The target is an mRNA interferase.

Target sequence: MGVVAKVRWFDIWLVNLDPTQGSEFQKTRPAVIVSPDEMNRHIRTIIIAPMTSVRREYPTRINLTFQRKKGQIVLDQVRTVGKSRLLKRLGRLSDARARDVADKLTQMFRYA

Starting nanobody, numbered sequentially along the chain: EVQLVESGGGVVQPGGSLRLSCAASGFIKNSDDMYWYRQAAGIERELIASIDSDGTRDYVDSVKGRFTISRDNSENTMYLQMNSLRAEDTGLYYCAAIRSTNRWFNGLLYWGQGTLVTVSS

All structures and binding effects described here are computed, not measured.

Problem 1. In the binder, Asp33 forms a salt bridge with target Lys88, Tyr35 rests on target Leu87 and hydrogen-bonds to its backbone, and Gly107 pairs backbones with target Thr28. Say what D33T/Y35M/G107L does to the predicted interaction.

Solution. It loosens the modelled interaction greatly, and the starting design remains the parent sequence. The variant cannot be placed reliably on the target. Losing the salt bridge and the tyrosine hydroxyl may contribute, but no swap can be singled out.

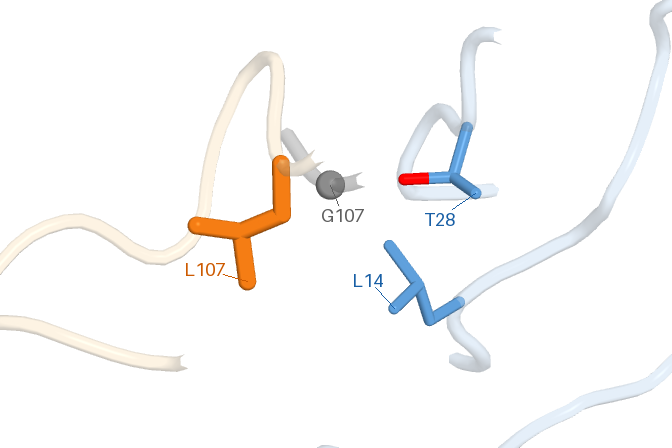
G107L near target Leu14 and Thr28, with the old residue gray, the new one orange and target residues blue. Throughout, dashed lines are the polar contacts of just the one model drawn; some don't hold up in repeat predictions, and the text doesn't count them.

Problem 2. Binder Ile98, in CDR3, lies against target Leu14 and Leu87. Is the I98L variant predicted to out-bind the parent sequence?

Solution. Yes, it is, and I98L is carried forward. Leu98 keeps those neighbors and also reaches target Thr28, although binder Val60 leaves target Val3 and binder Trp104 stops packing against target Lys70. Moving the branch point outward probably fits this hydrophobic patch better.

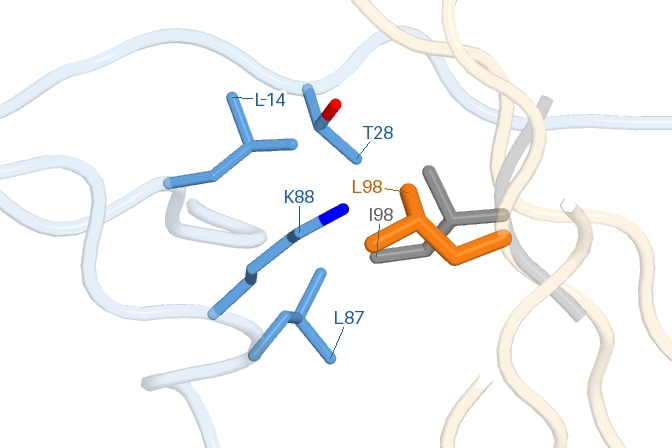
I98L among target Leu14, Thr28, Leu87 and Lys88.

Problem 3. Binder Asp33, in CDR1, pairs its charge with target Lys88. Is the D33Y variant expected to bind less or more avidly than the parent sequence?

Solution. About equally avidly, by prediction, so the parent stays. Tyr33 leans on target Lys88, and binder Val60 regains target Val3. A ring against the lysine's hydrocarbon stem may roughly repay the lost salt bridge.

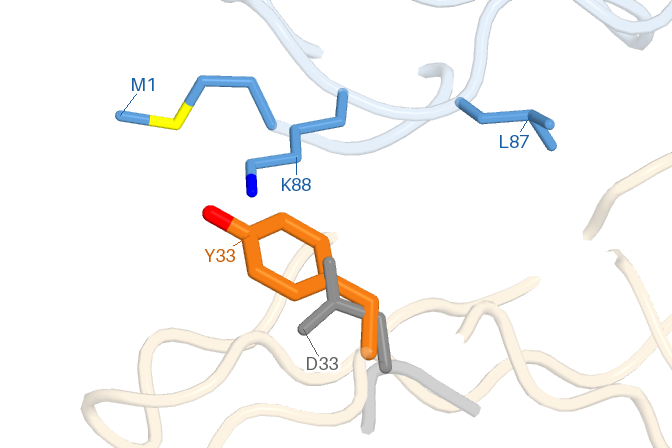
D33Y beside target Met1, Leu87 and Lys88.

Problem 4. Binder Asp33 still bridges to target Lys88, while Arg103 in CDR3 has no lasting target contact. What happens to predicted affinity when D33Y/R103V is introduced?

Solution. Predicted affinity rises, and both swaps enter the parent sequence. Tyr33 lies against target Lys88, and binder Val60 again meets target Val3. Since D33Y alone tied, R103V seems to help, at least alongside it. Val103 has no steady partner, however, so the contacts do not explain why.

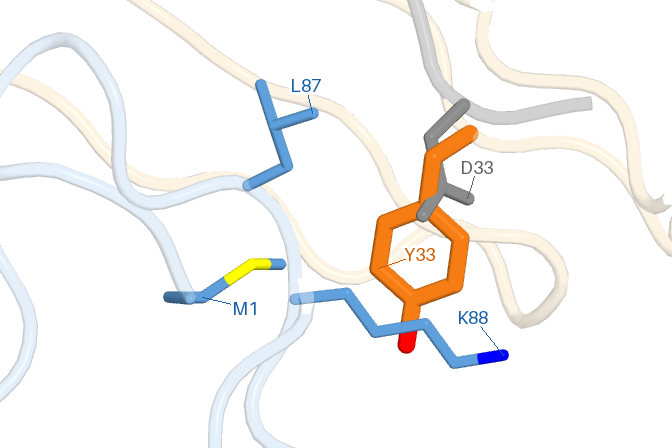
D33Y in this round's variant, with target Met1, Leu87 and Lys88.

Problem 5. Binder Tyr110, in CDR3, rests against target Phe25. Say what Y110H does to the modelled interaction.

Solution. It loosens the predicted interaction sharply, and Tyr110 stays. His110 holds no steady contact. Binder Leu98 also loses target Leu87 and Lys88, while binder Trp104 shifts toward target Phe66. The smaller, more polar ring probably covers target Phe25 poorly.

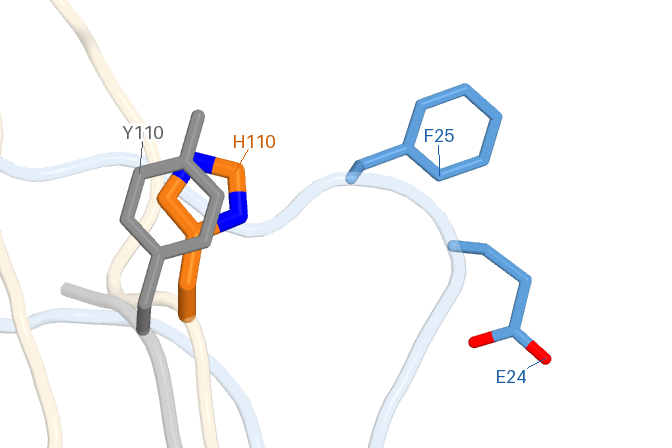
Y110H next to target Glu24 and Phe25.

Problem 6. This round gives binder Tyr110, the partner of target Phe25, a larger ring system. Can the Y110W variant out-bind the parent sequence in the predictions?

Solution. No, it is predicted to fall far short and is dropped. Trp110 still touches target Phe25, but binder Leu98 loses target Lys88, and the backbone of binder Trp104 loses its hydrogen bond to target Lys69. With histidine also disfavored, the site seems to need tyrosine's particular size and shape.

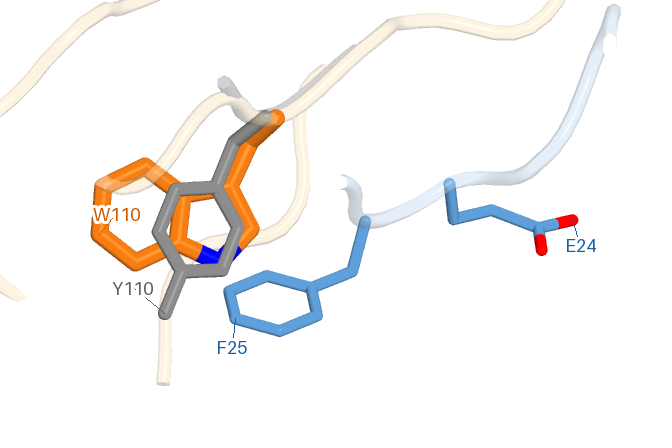
Y110W next to target Glu24 and Phe25.

Problem 7. Binder Asp58, in CDR2, only grazes target Met1, Val4 and Ala5. Would you expect the D58W variant to bind less or more avidly than the parent sequence?

Solution. Less avidly, as computed, so Asp58 stays. Trp58 settles against target Gly2 and Ala5, but binder Val60 loses target Val3 and binder Trp104 loses its hydrogen bond to target Lys69. Bulk beside the target's N-terminus may nudge the binder out of position.

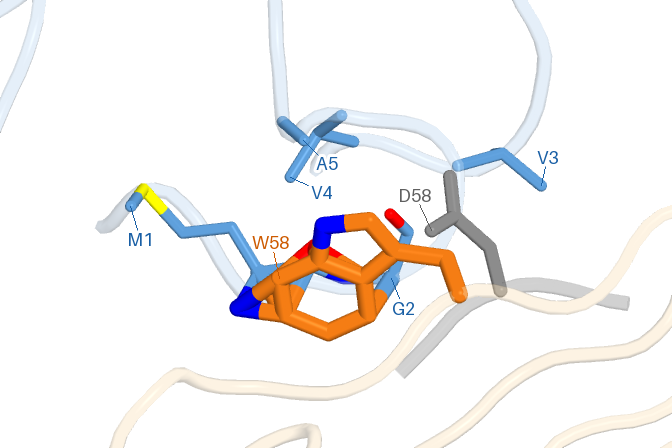
D58W along target Met1 through Ala5.

Problem 8. Neither Thr56 in the binder's CDR2 nor Ser100 in its CDR3 touches the target consistently. What happens to computed affinity with T56I/S100Y?

Solution. Computed affinity falls, and the parent sequence is unchanged. Ile56 finds no steady partner, while Tyr100 reaches target Leu14 and Lys88. Binder Trp104 loses its hydrogen bonds to target Lys69 and Lys70, which suggests a cost elsewhere in the loop, though neither swap is isolated.

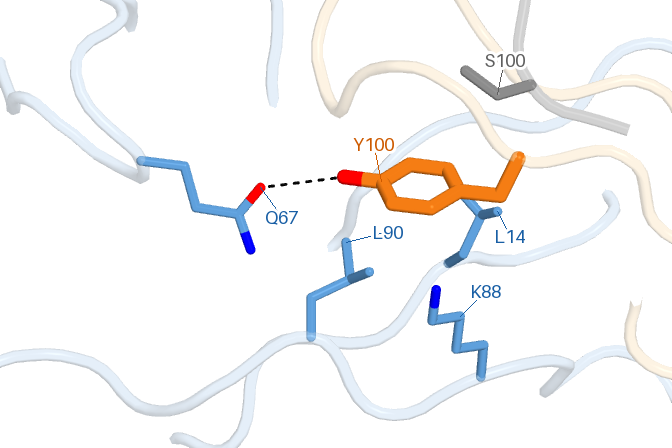
S100Y with target Leu14, Gln67, Lys88 and Leu90.

Problem 9. Binder Ser50, in CDR2, has no regular contact, and binder Leu98 touches target Leu14, Thr28, Leu87 and Lys88. Leu109, in CDR3, lies against target Asn16 and Leu87 and pairs backbones with target Gln26. Say what S50T/L98I/L109N does to the predicted interaction.

Solution. It loosens the computed interaction severely, leaving no trustworthy binding arrangement, and the swaps are discarded. Undoing the gain of round 2 and placing a polar amide by target Leu87 could both hurt, but their effects cannot be separated from that of S50T.

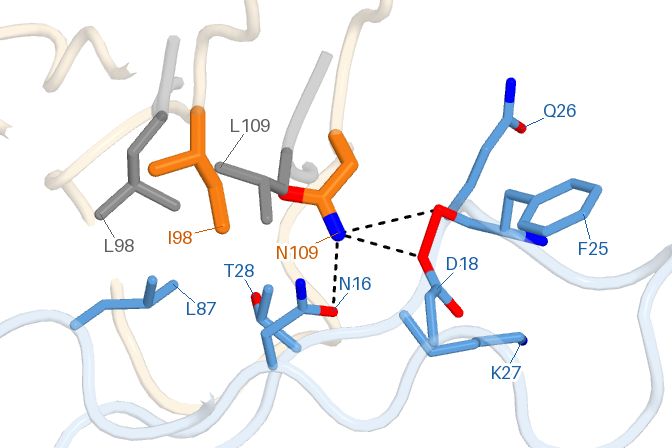
L109N and L98I with target residues including Asn16, Gln26, Thr28 and Leu87.

Problem 10. In the binder's CDR3, Ser100 has no steady partner and Gly107 pairs backbones with target Thr28. Binder Trp104 covers target Pro30, Met51, Thr52, Ser53 and Lys69, hydrogen-bonding to target Lys69 and Lys70. Is S100Y/W104F/G107N predicted to out-bind the parent sequence?

Solution. Yes, it is, and all three swaps are carried forward. Tyr100 hydrogen-bonds to target Gln67 and lies against target Lys88 and Leu90. Phe104 fills the tryptophan's site and adds target Gly71, while Asn107 preserves the backbone pairing. Binder Val103 now meets target Pro30, Phe66 and Lys69. Because S100Y was part of a losing variant in round 8, its value may depend on how its neighbors seat the loop.

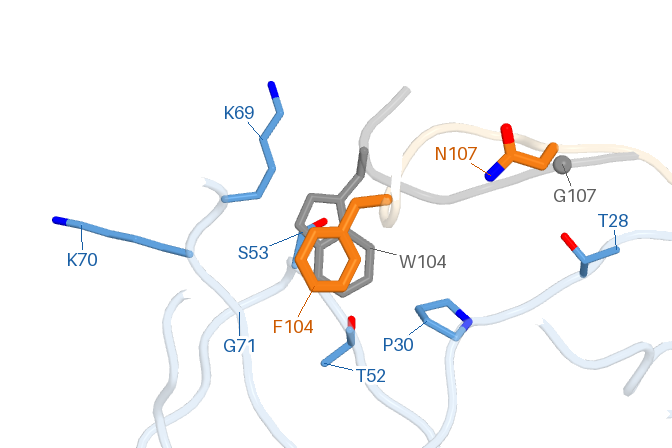
W104F and G107N with target residues including Thr28, Pro30, Ser53 and Lys69.

Problem 11. Binder Asp58 now touches target Gly2, and binder Phe104 occupies the site around target Pro30, Met51 and Lys69. Leu108, in CDR3, rests on target Phe25 and Lys27. Is D58N/F104W/L108I expected to bind less or more avidly than the parent sequence?

Solution. Far less avidly, by prediction, so the parent stands. Asn58 loses its contact, while Trp104 and Ile108 keep their predecessors' neighbors. Binder Tyr100 loses its hydrogen bond to target Gln67, and binder Val103 leaves target Lys69. The altered shapes may unsettle CDR3, but the blame cannot be divided.

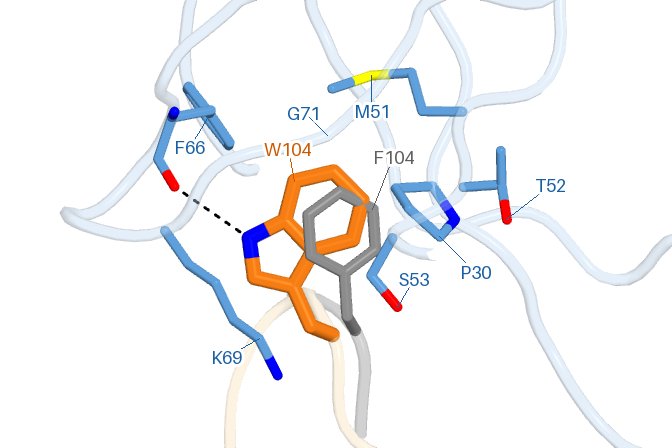
F104W amid target residues including Pro30, Met51, Phe66 and Lys69.

Problem 12. Binder Asp58 touches target Gly2, its CDR2 neighbor Tyr59 has no stable contact, and binder Asn107 pairs backbones with target Thr28. What happens to modelled affinity when D58K/Y59W/N107Y is introduced?

Solution. Modelled affinity falls steeply, and none of the swaps is kept. Lys58 meets target Val3, and Trp59 meets target Met1. Tyr107 reaches target Leu14 and Lys88 and still hydrogen-bonds to target Thr28, but the backbone pairing is gone, as is the bond from binder Tyr100 to target Gln67. The new packing probably cannot repay these losses.

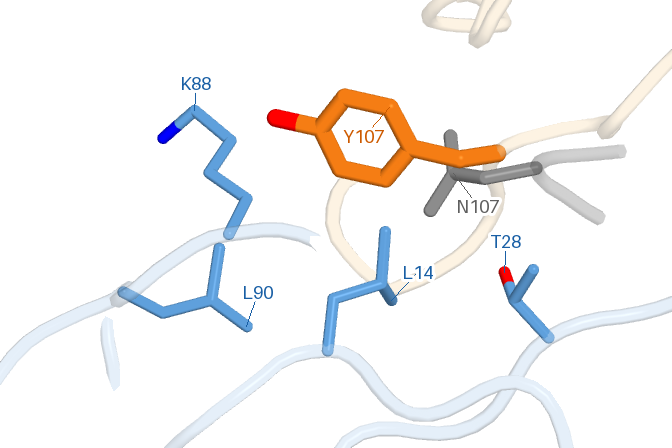
N107Y with target Leu14, Thr28, Lys88 and Leu90.

Problem 13. Binder Phe104 contacts target Pro30, Met51, Thr52, Ser53, Lys69 and Gly71, while binder Tyr110 contacts target Phe25. Say what F104L/Y110K does to the computed interaction.

Solution. It loosens the predicted interaction greatly, so the parent sequence keeps both rings. Leu104 touches only target Pro30, Phe66 and Lys69, which binder Val103 gives up, and binder Phe105 moves onto target Pro30, Met51 and Thr52. Lys110 retains target Phe25 and hydrogen-bonds to the backbone of target Ser23. Losing either flat ring could underlie the result.

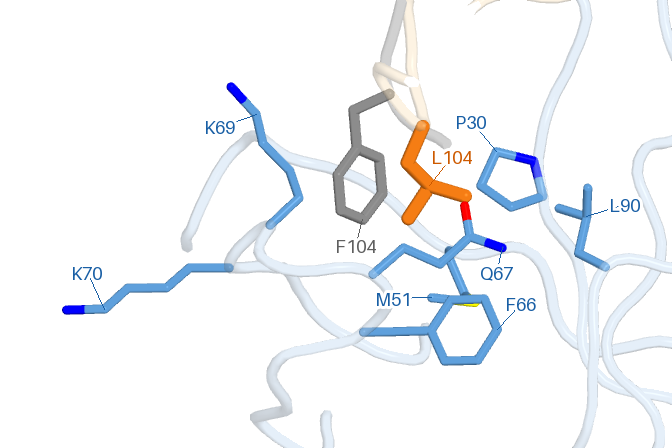
F104L with target residues including Pro30, Met51, Phe66 and Lys69.

Problem 14. Binder Tyr100 hydrogen-bonds to target Gln67 and lies across target Lys88 and Leu90. Can the Y100T variant out-bind the parent sequence, as modelled?

Solution. No, its predicted binding falls far short, and Tyr100 stays. Thr100 hydrogen-bonds to target Lys88 but makes none of the ring's packing contacts and misses target Gln67. Binder Leu98 also loses target Leu14. In this version of the loop, tyrosine's reach and broad face appear important.

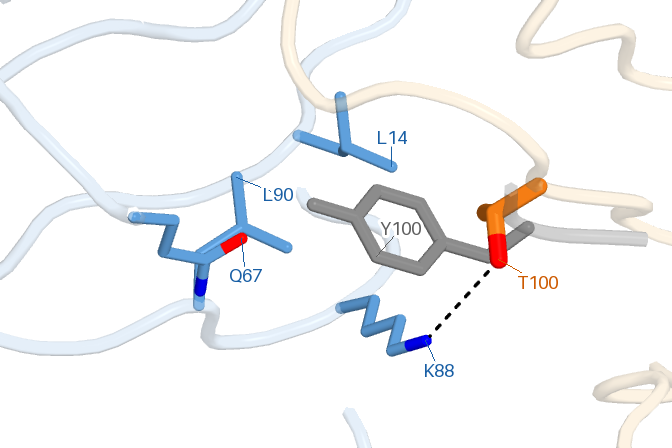
Y100T with target Leu14, Gln67, Lys88 and Leu90.

Problem 15. In the binder, Tyr100 engages target Gln67, Lys88 and Leu90, Phe104 fills the site by target Pro30 and Met51, and Leu109 touches target Asn16 and Leu87. Is Y100W/F104R/L109I expected to bind less or more avidly than the parent sequence?

Solution. Much less avidly, as computed, and the variant is set aside. No dependable complex emerges, so the new contacts are unknown. Arginine's charge in a partly hydrophobic site beside target Lys69 is a plausible cost, though the other swaps may contribute.

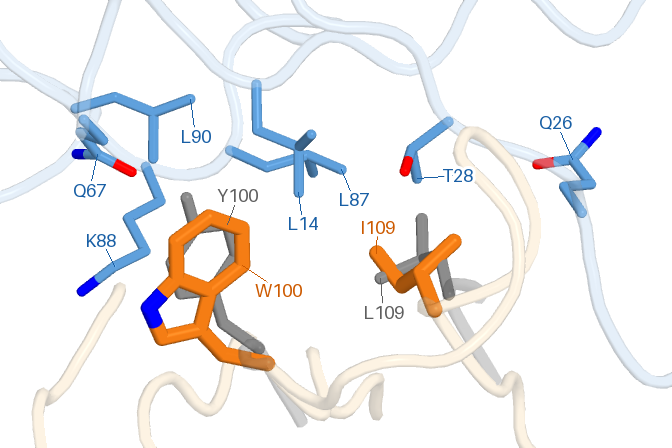
Y100W and L109I overlaid on the earlier design's pose, near target residues including Gln26, Gln67, Leu87 and Lys88.

Problem 16. In the binder, Asp58 touches target Gly2, Leu98 touches target Leu14 and Lys88, and Leu108 touches target Phe25 and Lys27. What happens to predicted affinity with D58F/L98Y/L108Q?

Solution. Predicted affinity falls sharply, and the parent sequence is retained. The variant's placement is too uncertain to read contacts from. Crowding at binder position 58 or 98, or a polar group against target Phe25, could each play a part.

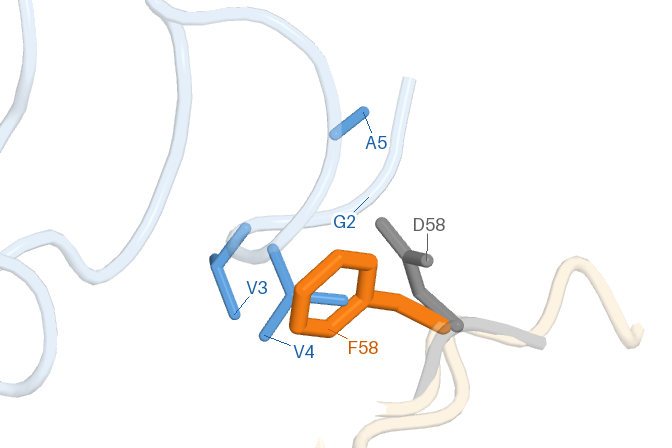
D58F overlaid on the earlier design's pose, beside target Gly2, Val3, Val4 and Ala5.

The best design overall comes from round 10. It carries D33Y/I98L/S100Y/R103V/W104F/G107N and is predicted to bind far better than the start, with a confidently modelled interface.

Final sequence: EVQLVESGGGVVQPGGSLRLSCAASGFIKNSDYMYWYRQAAGIERELIASIDSDGTRDYVDSVKGRFTISRDNSENTMYLQMNSLRAEDTGLYYCAALRYTNVFFNNLLYWGQGTLVTVSS

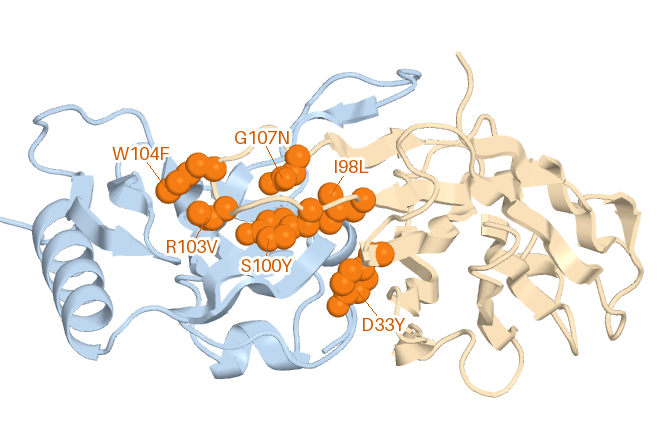
The whole final complex, with the target pale blue, the binder pale orange and side chains that differ from the start as orange spheres.

Against this target, the predictions favor an interface carried mainly by CDR3. The backbones of binder Asn107, Leu109 and Trp111 pair with those of target Thr28, Gln26 and Glu24. Single swaps give the clearest side-chain preferences: leucine over isoleucine at binder position 98, beside target Leu14; tyrosine at 100, reaching target Gln67, Lys88 and Leu90; and tyrosine at 110, against target Phe25. Combined swaps suggest valine at binder position 103 and phenylalanine at 104, both near target Pro30, and leucines at 108 and 109. Outside CDR3, binder Tyr35 holds target Leu87, binder Tyr37 and Leu47 hold target Ser84, and binder Glu44 bridges to target Arg85. Binder position 33 accepts either aspartate or tyrosine against target Lys88.

The predictions disfavor histidine or tryptophan at binder position 110, threonine at 100 and tryptophan at 58. Less certainly, they also disfavor polar replacements for the CDR3 leucines, a non-aromatic residue at 104, and added packing that comes at the expense of backbone pairing with target Thr28.